Client: The target is glutathione peroxidase from Bacilli: MPNLYDFTVKAQDGSDISLVDYKEKVVLVVNTATKCGLTPQYQALQALYDTYHDKGFEVLDFPCNQFLNQAPGDAEEINHFCSLTYHTTFPRFAKIKVNGKDADPLFTWLKEEKSGPLGKRIEWNFTKFLIDQNGQVIKRYSSKTDPKLIEEDLKALLG

The starting binder is: DDDLDEEELDESIVRYAKEVKPSTMDELGEAISELFRRMYLLAKKRGKDVTEDDLDDELEDILDEGNVSLVFIADMLRDFVR

Predicted starting complex, target first:
């Protein structure tokens, strides 16, 4: 059975990053957008990252333009927006697809591990997946779930 | 509701698309997601060999045309699973 560390993703410069780099950390994987009503969730995600990063927590940010083109532009434009508006410091990767035949294999796996209330399909921007220190998907959170509500699950894993 | 027969489900899709009036892009996205759910269920009740990925690819093509009318999107998806 696959785990998180079997997957390789693209950095924004096109280079390959093996997710084994996040071995033994609790990881939150999020598909994101910059022109969404939910984009202010970046603030709560950053707050979690600031609080728990030194305790073994990572947030992995995957911009995705599939939801009404709400993540337009190249990596520089996205980084400029996120840095200026929300001051995010967690890792951001190359823009990906999360649904359809061309979906990134990471998200194809995540969807098969945990369904949302409307099925396996990623329903919108800011769907979140919590992965434990062994690379297993523990829980999926819908787009509307405030990242603050993830904190109790995160603390339980970080012990 | 998943208890609807094929004809009732198809009618519910048409009615939903006409009646829901999203006022924000997030509300539109929620409406599109619900439309997708009903369409996939309809495809399955019709015995169509259509996966969620097939339907997502079609939805992406429809949205790339730039028309975000729920009625238009529903009509195009209904043609796809006809």
């Amino acid at each position: 059975m696959p785990n998180l560390y079997d997957f390789t993703v693209k950095a924004q410069d096109g280079s390959d990053i093996s997710l084994v780099d996040y071995k033994e950390k609790v990881v939150l994987v999020v598909n994101t957008a910059t022109k969404c009503g939910l984009t202010p969730q970046y603030q709560a995600l950053q707050a979690l990252y600031d609080t728990y990063h030194d305790k073994g927590f990572e947030v992995l940010d995957f911009p995705c333009n599939q939801f009404l083109n709400q993540a337009p532009g190249d990596a520089e434009e996205i980084n400029h927006f996120c840095s200026l508006t929300y001051h995010t410091t967690f890792p951001r990767f190359a823009k990906i697809k999360v649904n359809g035949k061309d979906a990134d294999p990471l998200f194809t796996w995540l969807k098969e591990e945990k369904s949302g209330p409307l099925g396996k399909r990623i329903e919108w921007n800011f769907t979140k997946f919590l992965i434990d220190q062994n690379g297993q998907v523990i829980k999926r959170y819908s787009s509307k779930t405030d990242p603050k509500l993830i904190e109790e699950d995160l603390k339980a894993l970080l012990g | 509701d998943d208890d609807l027969d094929e004809e009732e489900l198809d009618e519910s899709i048409v009615r939903y698309a006409k009646e829901v009036k999203p006022s924000t892009m997030d509300e539109l996205g929620e409406a599109i997601s619900e439309l997708f759910r009903r369409m996939y269920l309809l495809a399955k009740k019709r015995g169509k060999d259509v996966t969620e990925d097939d339907l997502d690819d079609e939805l992406e093509d429809i949205l790339d045309e730039g028309n975000v009318s729920l009625v238009f999107i529903a009509d195009m998806l209904r043609d796809f699973v006809r």

Consultant: All structures and binding outcomes here are computational estimates, and none has been measured.

Client: The first step is L63E/V68R. Binder L63, in helix 3, rests against target L68, while the binder's own V68, in a loop, has no steady partner. What happens?

Consultant: The modelled interface improves, and this becomes the parent sequence. E63 still rests against target L68, and binder R68 just grazes it. These contacts don't explain the gain, and this step can't separate the two mutations.

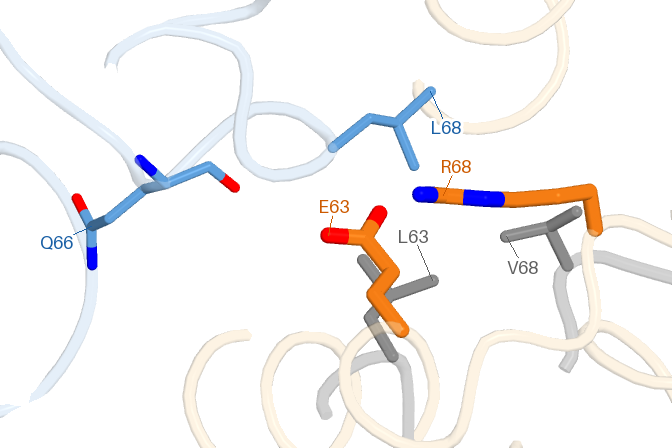
L63E/V68R beside target Q66 and L68, with old side chains gray, new ones orange and target residues blue. The close-ups each come from a single predicted structure, whose polar contacts are dashed; a bond that most other predictions lack is treated as absent in the text.

Client: What about D53Q? Binder D53, in helix 3, lies against target G100 and K101.

Consultant: It ranks far worse, so D53 stays. The binder can no longer be placed reliably. Perhaps this lysine-bearing loop needs a short, negatively charged partner.

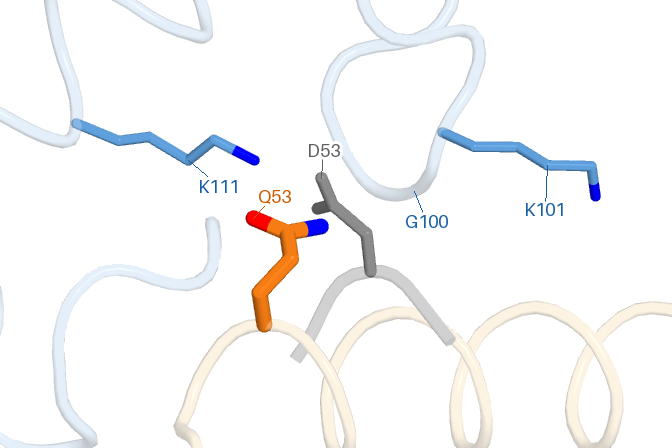
D53Q with target G100, K101 and K111.

Client: And L28R/D53F, which changes that same aspartate along with a helix 2 leucine touching target L68?

Consultant: Predicted binding is much weaker, with no dependable binding mode, and neither mutation is kept. Losing D53 may be enough, given D53Q, so the effect of L28R is unknown.

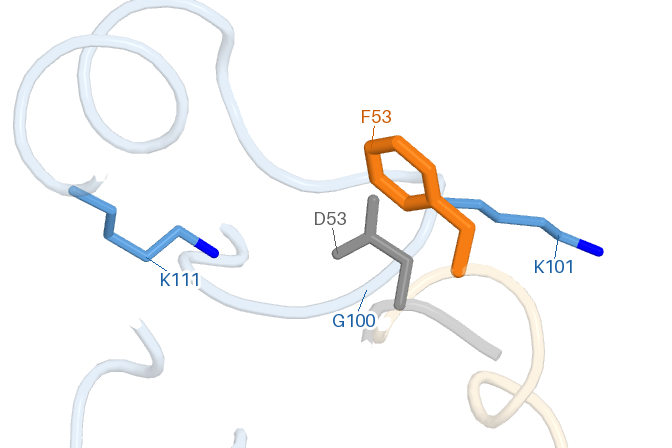
D53F with target G100, K101 and K111.

Client: Binder S33, in helix 2, hydrogen-bonds to target R121 and the backbone of E123. How does S33N fare?

Consultant: It ranks better and joins the parent sequence. N33 keeps those bonds and also nestles against target E123. The larger amide probably fills the space better while remaining polar.

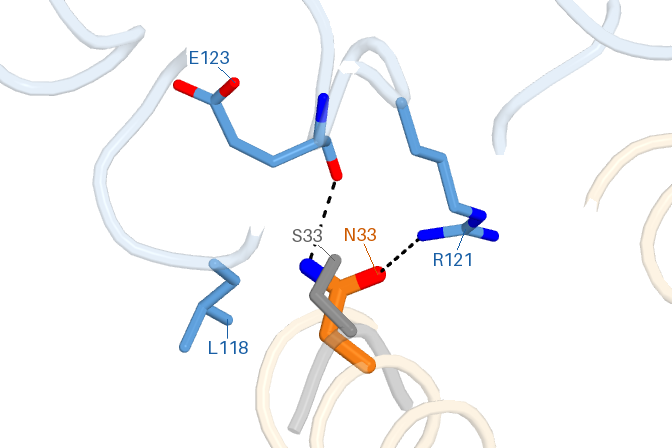
S33N among target L118, R121 and E123.

Client: Next is D64N, at a helix 3 position that only brushes target N69.

Consultant: The ranking is essentially unchanged, and the parent sequence keeps D64. Asparagine brushes target N69 just as lightly, which suggests that the charge matters little here.

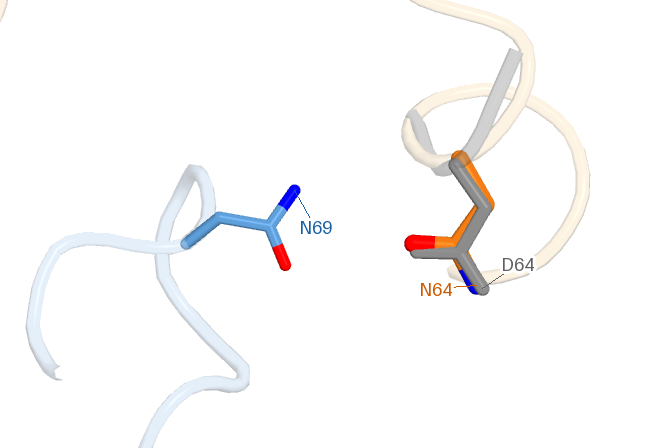
D64N near target N69.

Client: Binder E60, in helix 3, has a hydrogen bond to target Q66 and a salt bridge to K97. What does E60D do?

Consultant: Predicted binding is stronger, and D60 is carried forward. It retains those interactions and now also sits snugly against target Q66, while binder E63 gains a hydrogen bond to the backbone of target L68. An acid shorter by one carbon may let the helix settle closer to that loop.

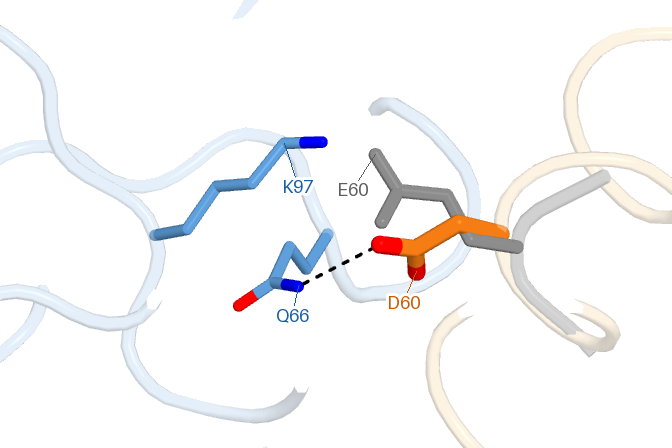
E60D with target Q66 and K97.

Client: Then E63L restores the original leucine, where the glutamate touches target L68 and bonds to its backbone. What follows?

Consultant: The modelled interface deteriorates sharply, so E63 stays. Leucine still touches target L68, but its side chain cannot hydrogen-bond. Binder I32 and R68 also lose their contacts with target L68, and binder D26 loses its bond to target W124. The glutamate's bond seems to position the wider interface.

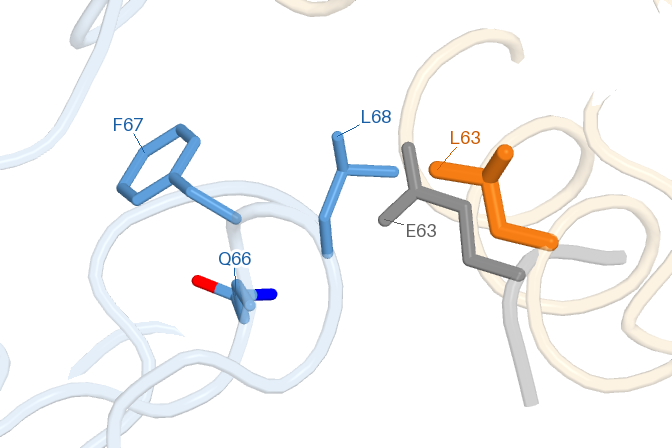
E63L beside target Q66, F67 and L68.

Client: How about I32F/N33Y in helix 2? Binder I32 contacts target L68, and N33 bonds to target R121 and the E123 backbone.

Consultant: That pair ranks far worse and is dropped. No trustworthy arrangement of the complex emerges. The aromatic rings may crowd the interface or disrupt the asparagine's bonds, but neither can be singled out.

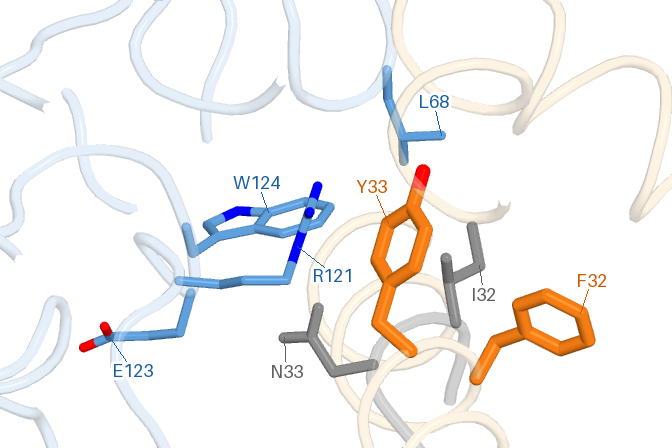
I32F/N33Y with target L68, R121, E123 and W124.

Client: And D61E? This helix 3 aspartate has no lasting contact with the target.

Consultant: Predicted binding is about the same, and D61 remains. Glutamate finds no steady partner either, so the extra length apparently adds nothing.

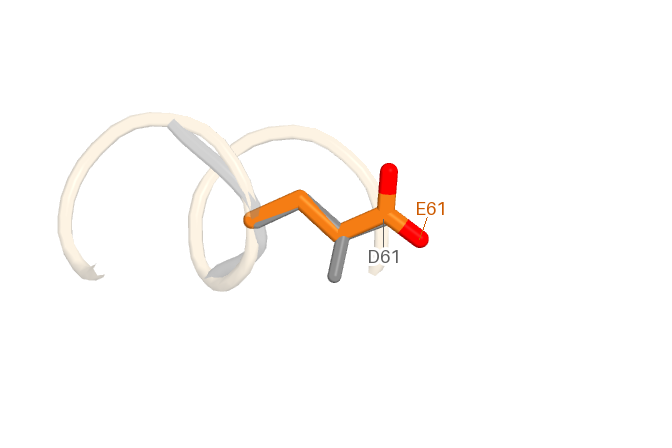
D61E, with no target residue close enough to draw.

Client: Binder M25, in helix 2, leans on target L68. What comes of M25Y?

Consultant: The design ranks worse, so M25 is retained. Tyrosine gives up that contact and only skims target Q70 and W124. A flexible methionine probably fits against the leucine better than a rigid ring does.

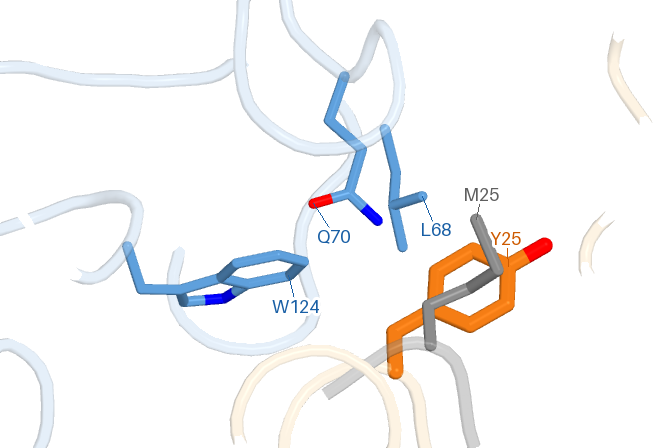
M25Y among target L68, Q70 and W124.

Client: Next comes D56T/D57E in helix 3. Binder D56 touches target N99 and forms a salt bridge with R121. Binder D57 lies against target G100 and K101, bonding to the K101 backbone.

Consultant: Predicted binding is far weaker, and both aspartates stay. T56 touches target N99 and G100, with a hydrogen bond to R121 in place of the salt bridge. E57 keeps its interactions with target K101 but leaves G100. Binder E52 gains contact with target R121, yet binder D53 loses touch with target K101, and binder D26 loses its bond to target W124. The missing charge, the longer acid or both could be responsible.

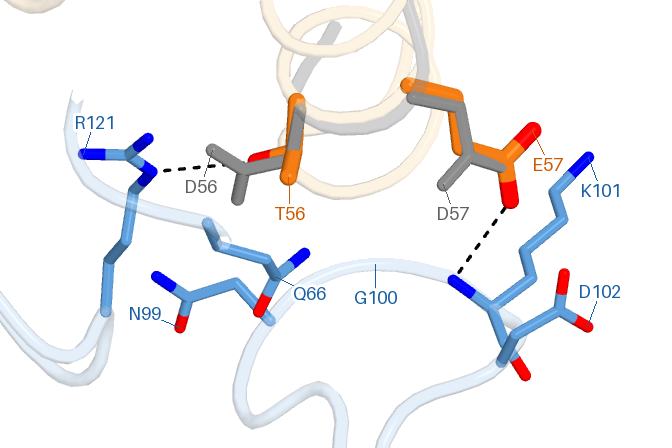
D56T/D57E with target residues including N99, G100, K101 and R121.

Client: What about D5S, in a binder loop with no steady target partner?

Consultant: The ranking holds level, and the parent sequence is unchanged. Serine has no steady partner either, as expected for a position outside the interface.

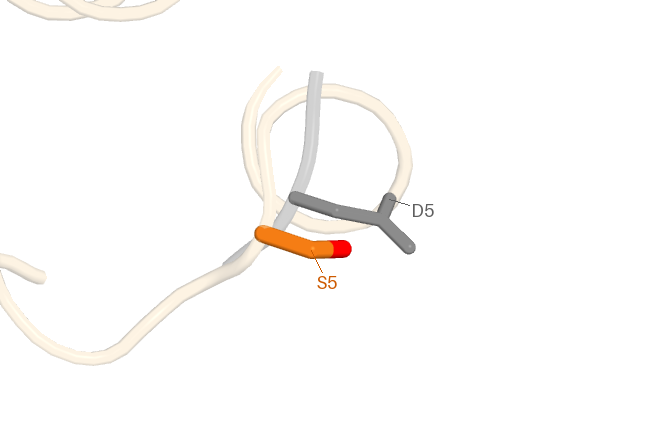
D5S, with no target residue near enough to show.

Client: Binder E52, in helix 3, only grazes target R121. How does E52I do?

Consultant: The modelled interface is about as good as before, and the mutation isn't adopted. Isoleucine also grazes target R121, and binder N33 picks up a contact with target L118 to no evident benefit. Position 52 seems peripheral.

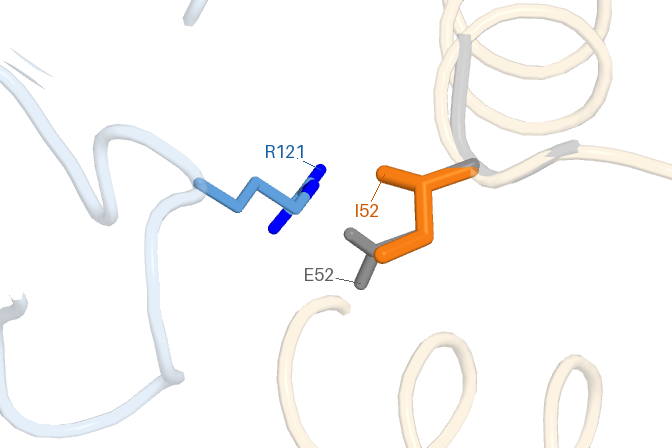
E52I near target R121.

Client: And E63L/R68V? Binder E63 and R68 each now touch target L68 and hydrogen-bond to its backbone.

Consultant: This reversal ranks far worse, so E63 and R68 remain. Binder L63 still touches target L68, V68 hardly reaches it, and the backbone bonds are gone, which probably explains the drop. Since E63L alone is already very costly, the arginine's own share is unclear.

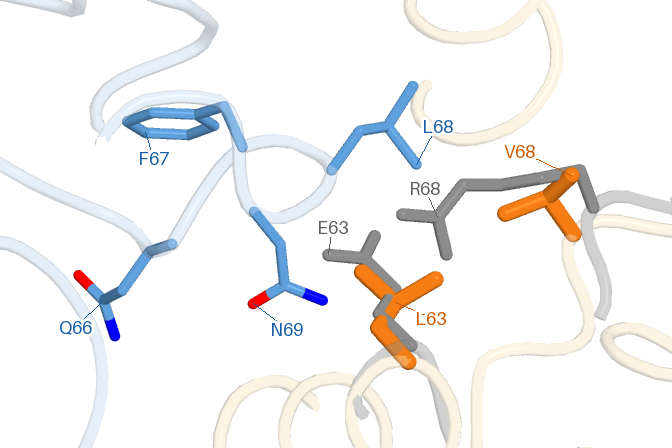
E63L/R68V beside target Q66, F67, L68 and N69.

Client: What does E63M do to that same pairing with target L68 and its backbone?

Consultant: The modelled interface deteriorates, and E63 is kept. Methionine makes only glancing contact with target L68 and N69. Binder I32 leaves target L68, binder D60 loses its snug fit against target Q66, and binder D26 no longer bonds to target W124. A long, flexible side chain apparently can't stand in for a hydrogen-bond acceptor.

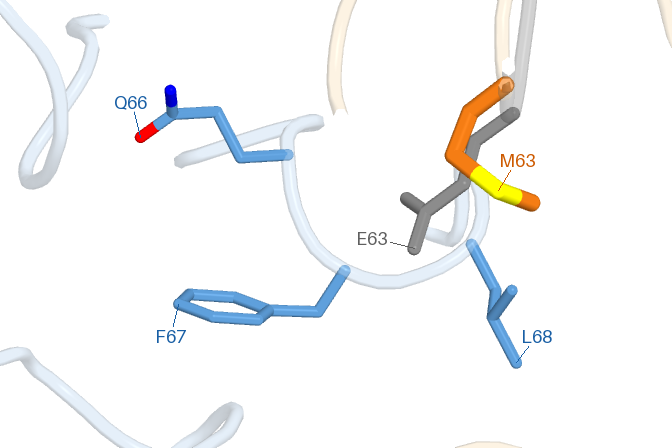
E63M beside target Q66, F67 and L68.

Client: How about D64L, at the helix 3 aspartate that brushes target N69?

Consultant: Predicted binding is weaker, so D64 stays. Leucine has no steady target contact, and binder R68 stops resting against target L68. Since asparagine is tolerated, a polar residue here may help position that arginine.

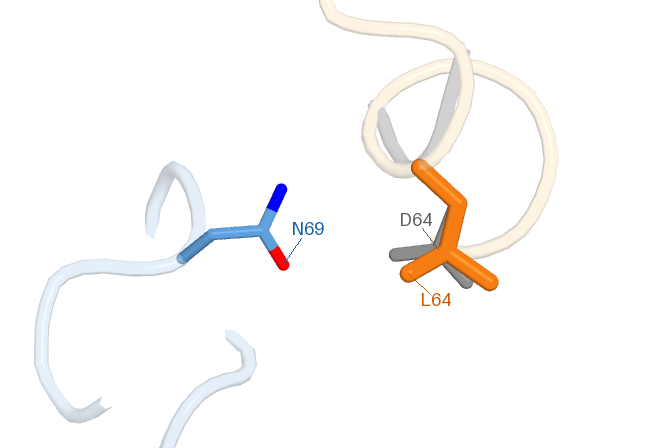
D64L near target N69.

Client: And D57W, where the binder's aspartate lies against target G100 and K101 and bonds to the K101 backbone?

Consultant: It ranks far worse and is discarded. The binder has no convincing placement, so there are no new contacts to read. Tryptophan is probably too bulky for this close approach, and it lacks the carboxylate that accepts the backbone bond.

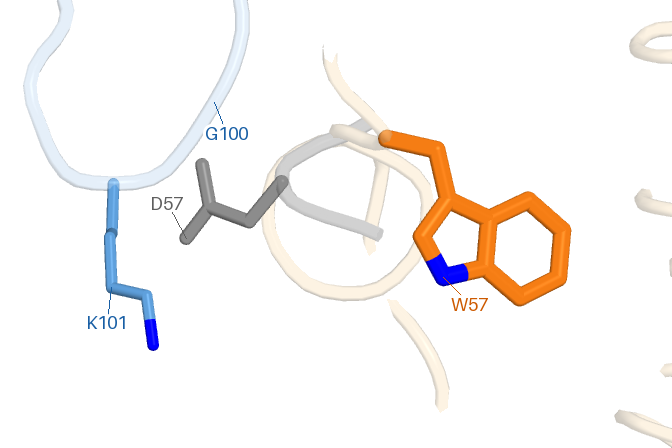
D57W with target G100 and K101.

Client: Which design is best overall?

Consultant: The one carrying S33N/E60D/L63E/V68R, which ranks far better than the start and has a confidently predicted interface: DDDLDEEELDESIVRYAKEVKPSTMDELGEAINELFRRMYLLAKKRGKDVTEDDLDDELDDIEDEGNRSLVFIADMLRDFVR

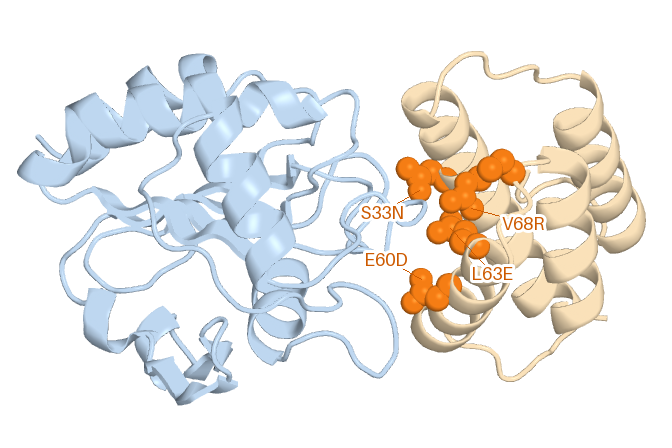
The whole final complex, with the target pale blue, the binder pale orange and side chains that differ from the start as orange spheres.

Client: So what does this target want from a binder?

Consultant: The predictions favor short acids along binder helix 3, facing the target's loops. D53 and D57 bond to the backbone at target G100 and K101, while D54, D56 and D60 form salt bridges with target K101, R121 and K97, respectively. Around target L68, they favor hydrophobic contact from binder M25, L28 and I32, together with backbone hydrogen bonds from E63 and R68, with the clearest evidence for E63. At binder position 33, asparagine is preferred to serine against target R121 and E123. Binder D26 and E30 engage target W124 and K144, though no step tests them directly.

The predictions argue against hydrophobic replacements at binder positions 63 and 64, aromatic rings at 25, at 57 or at 32 and 33 together, and giving up D53 or the D56 and D57 pair. The mutations at 5, 52 and 61, which have little or no target contact, leave predicted binding about where it is.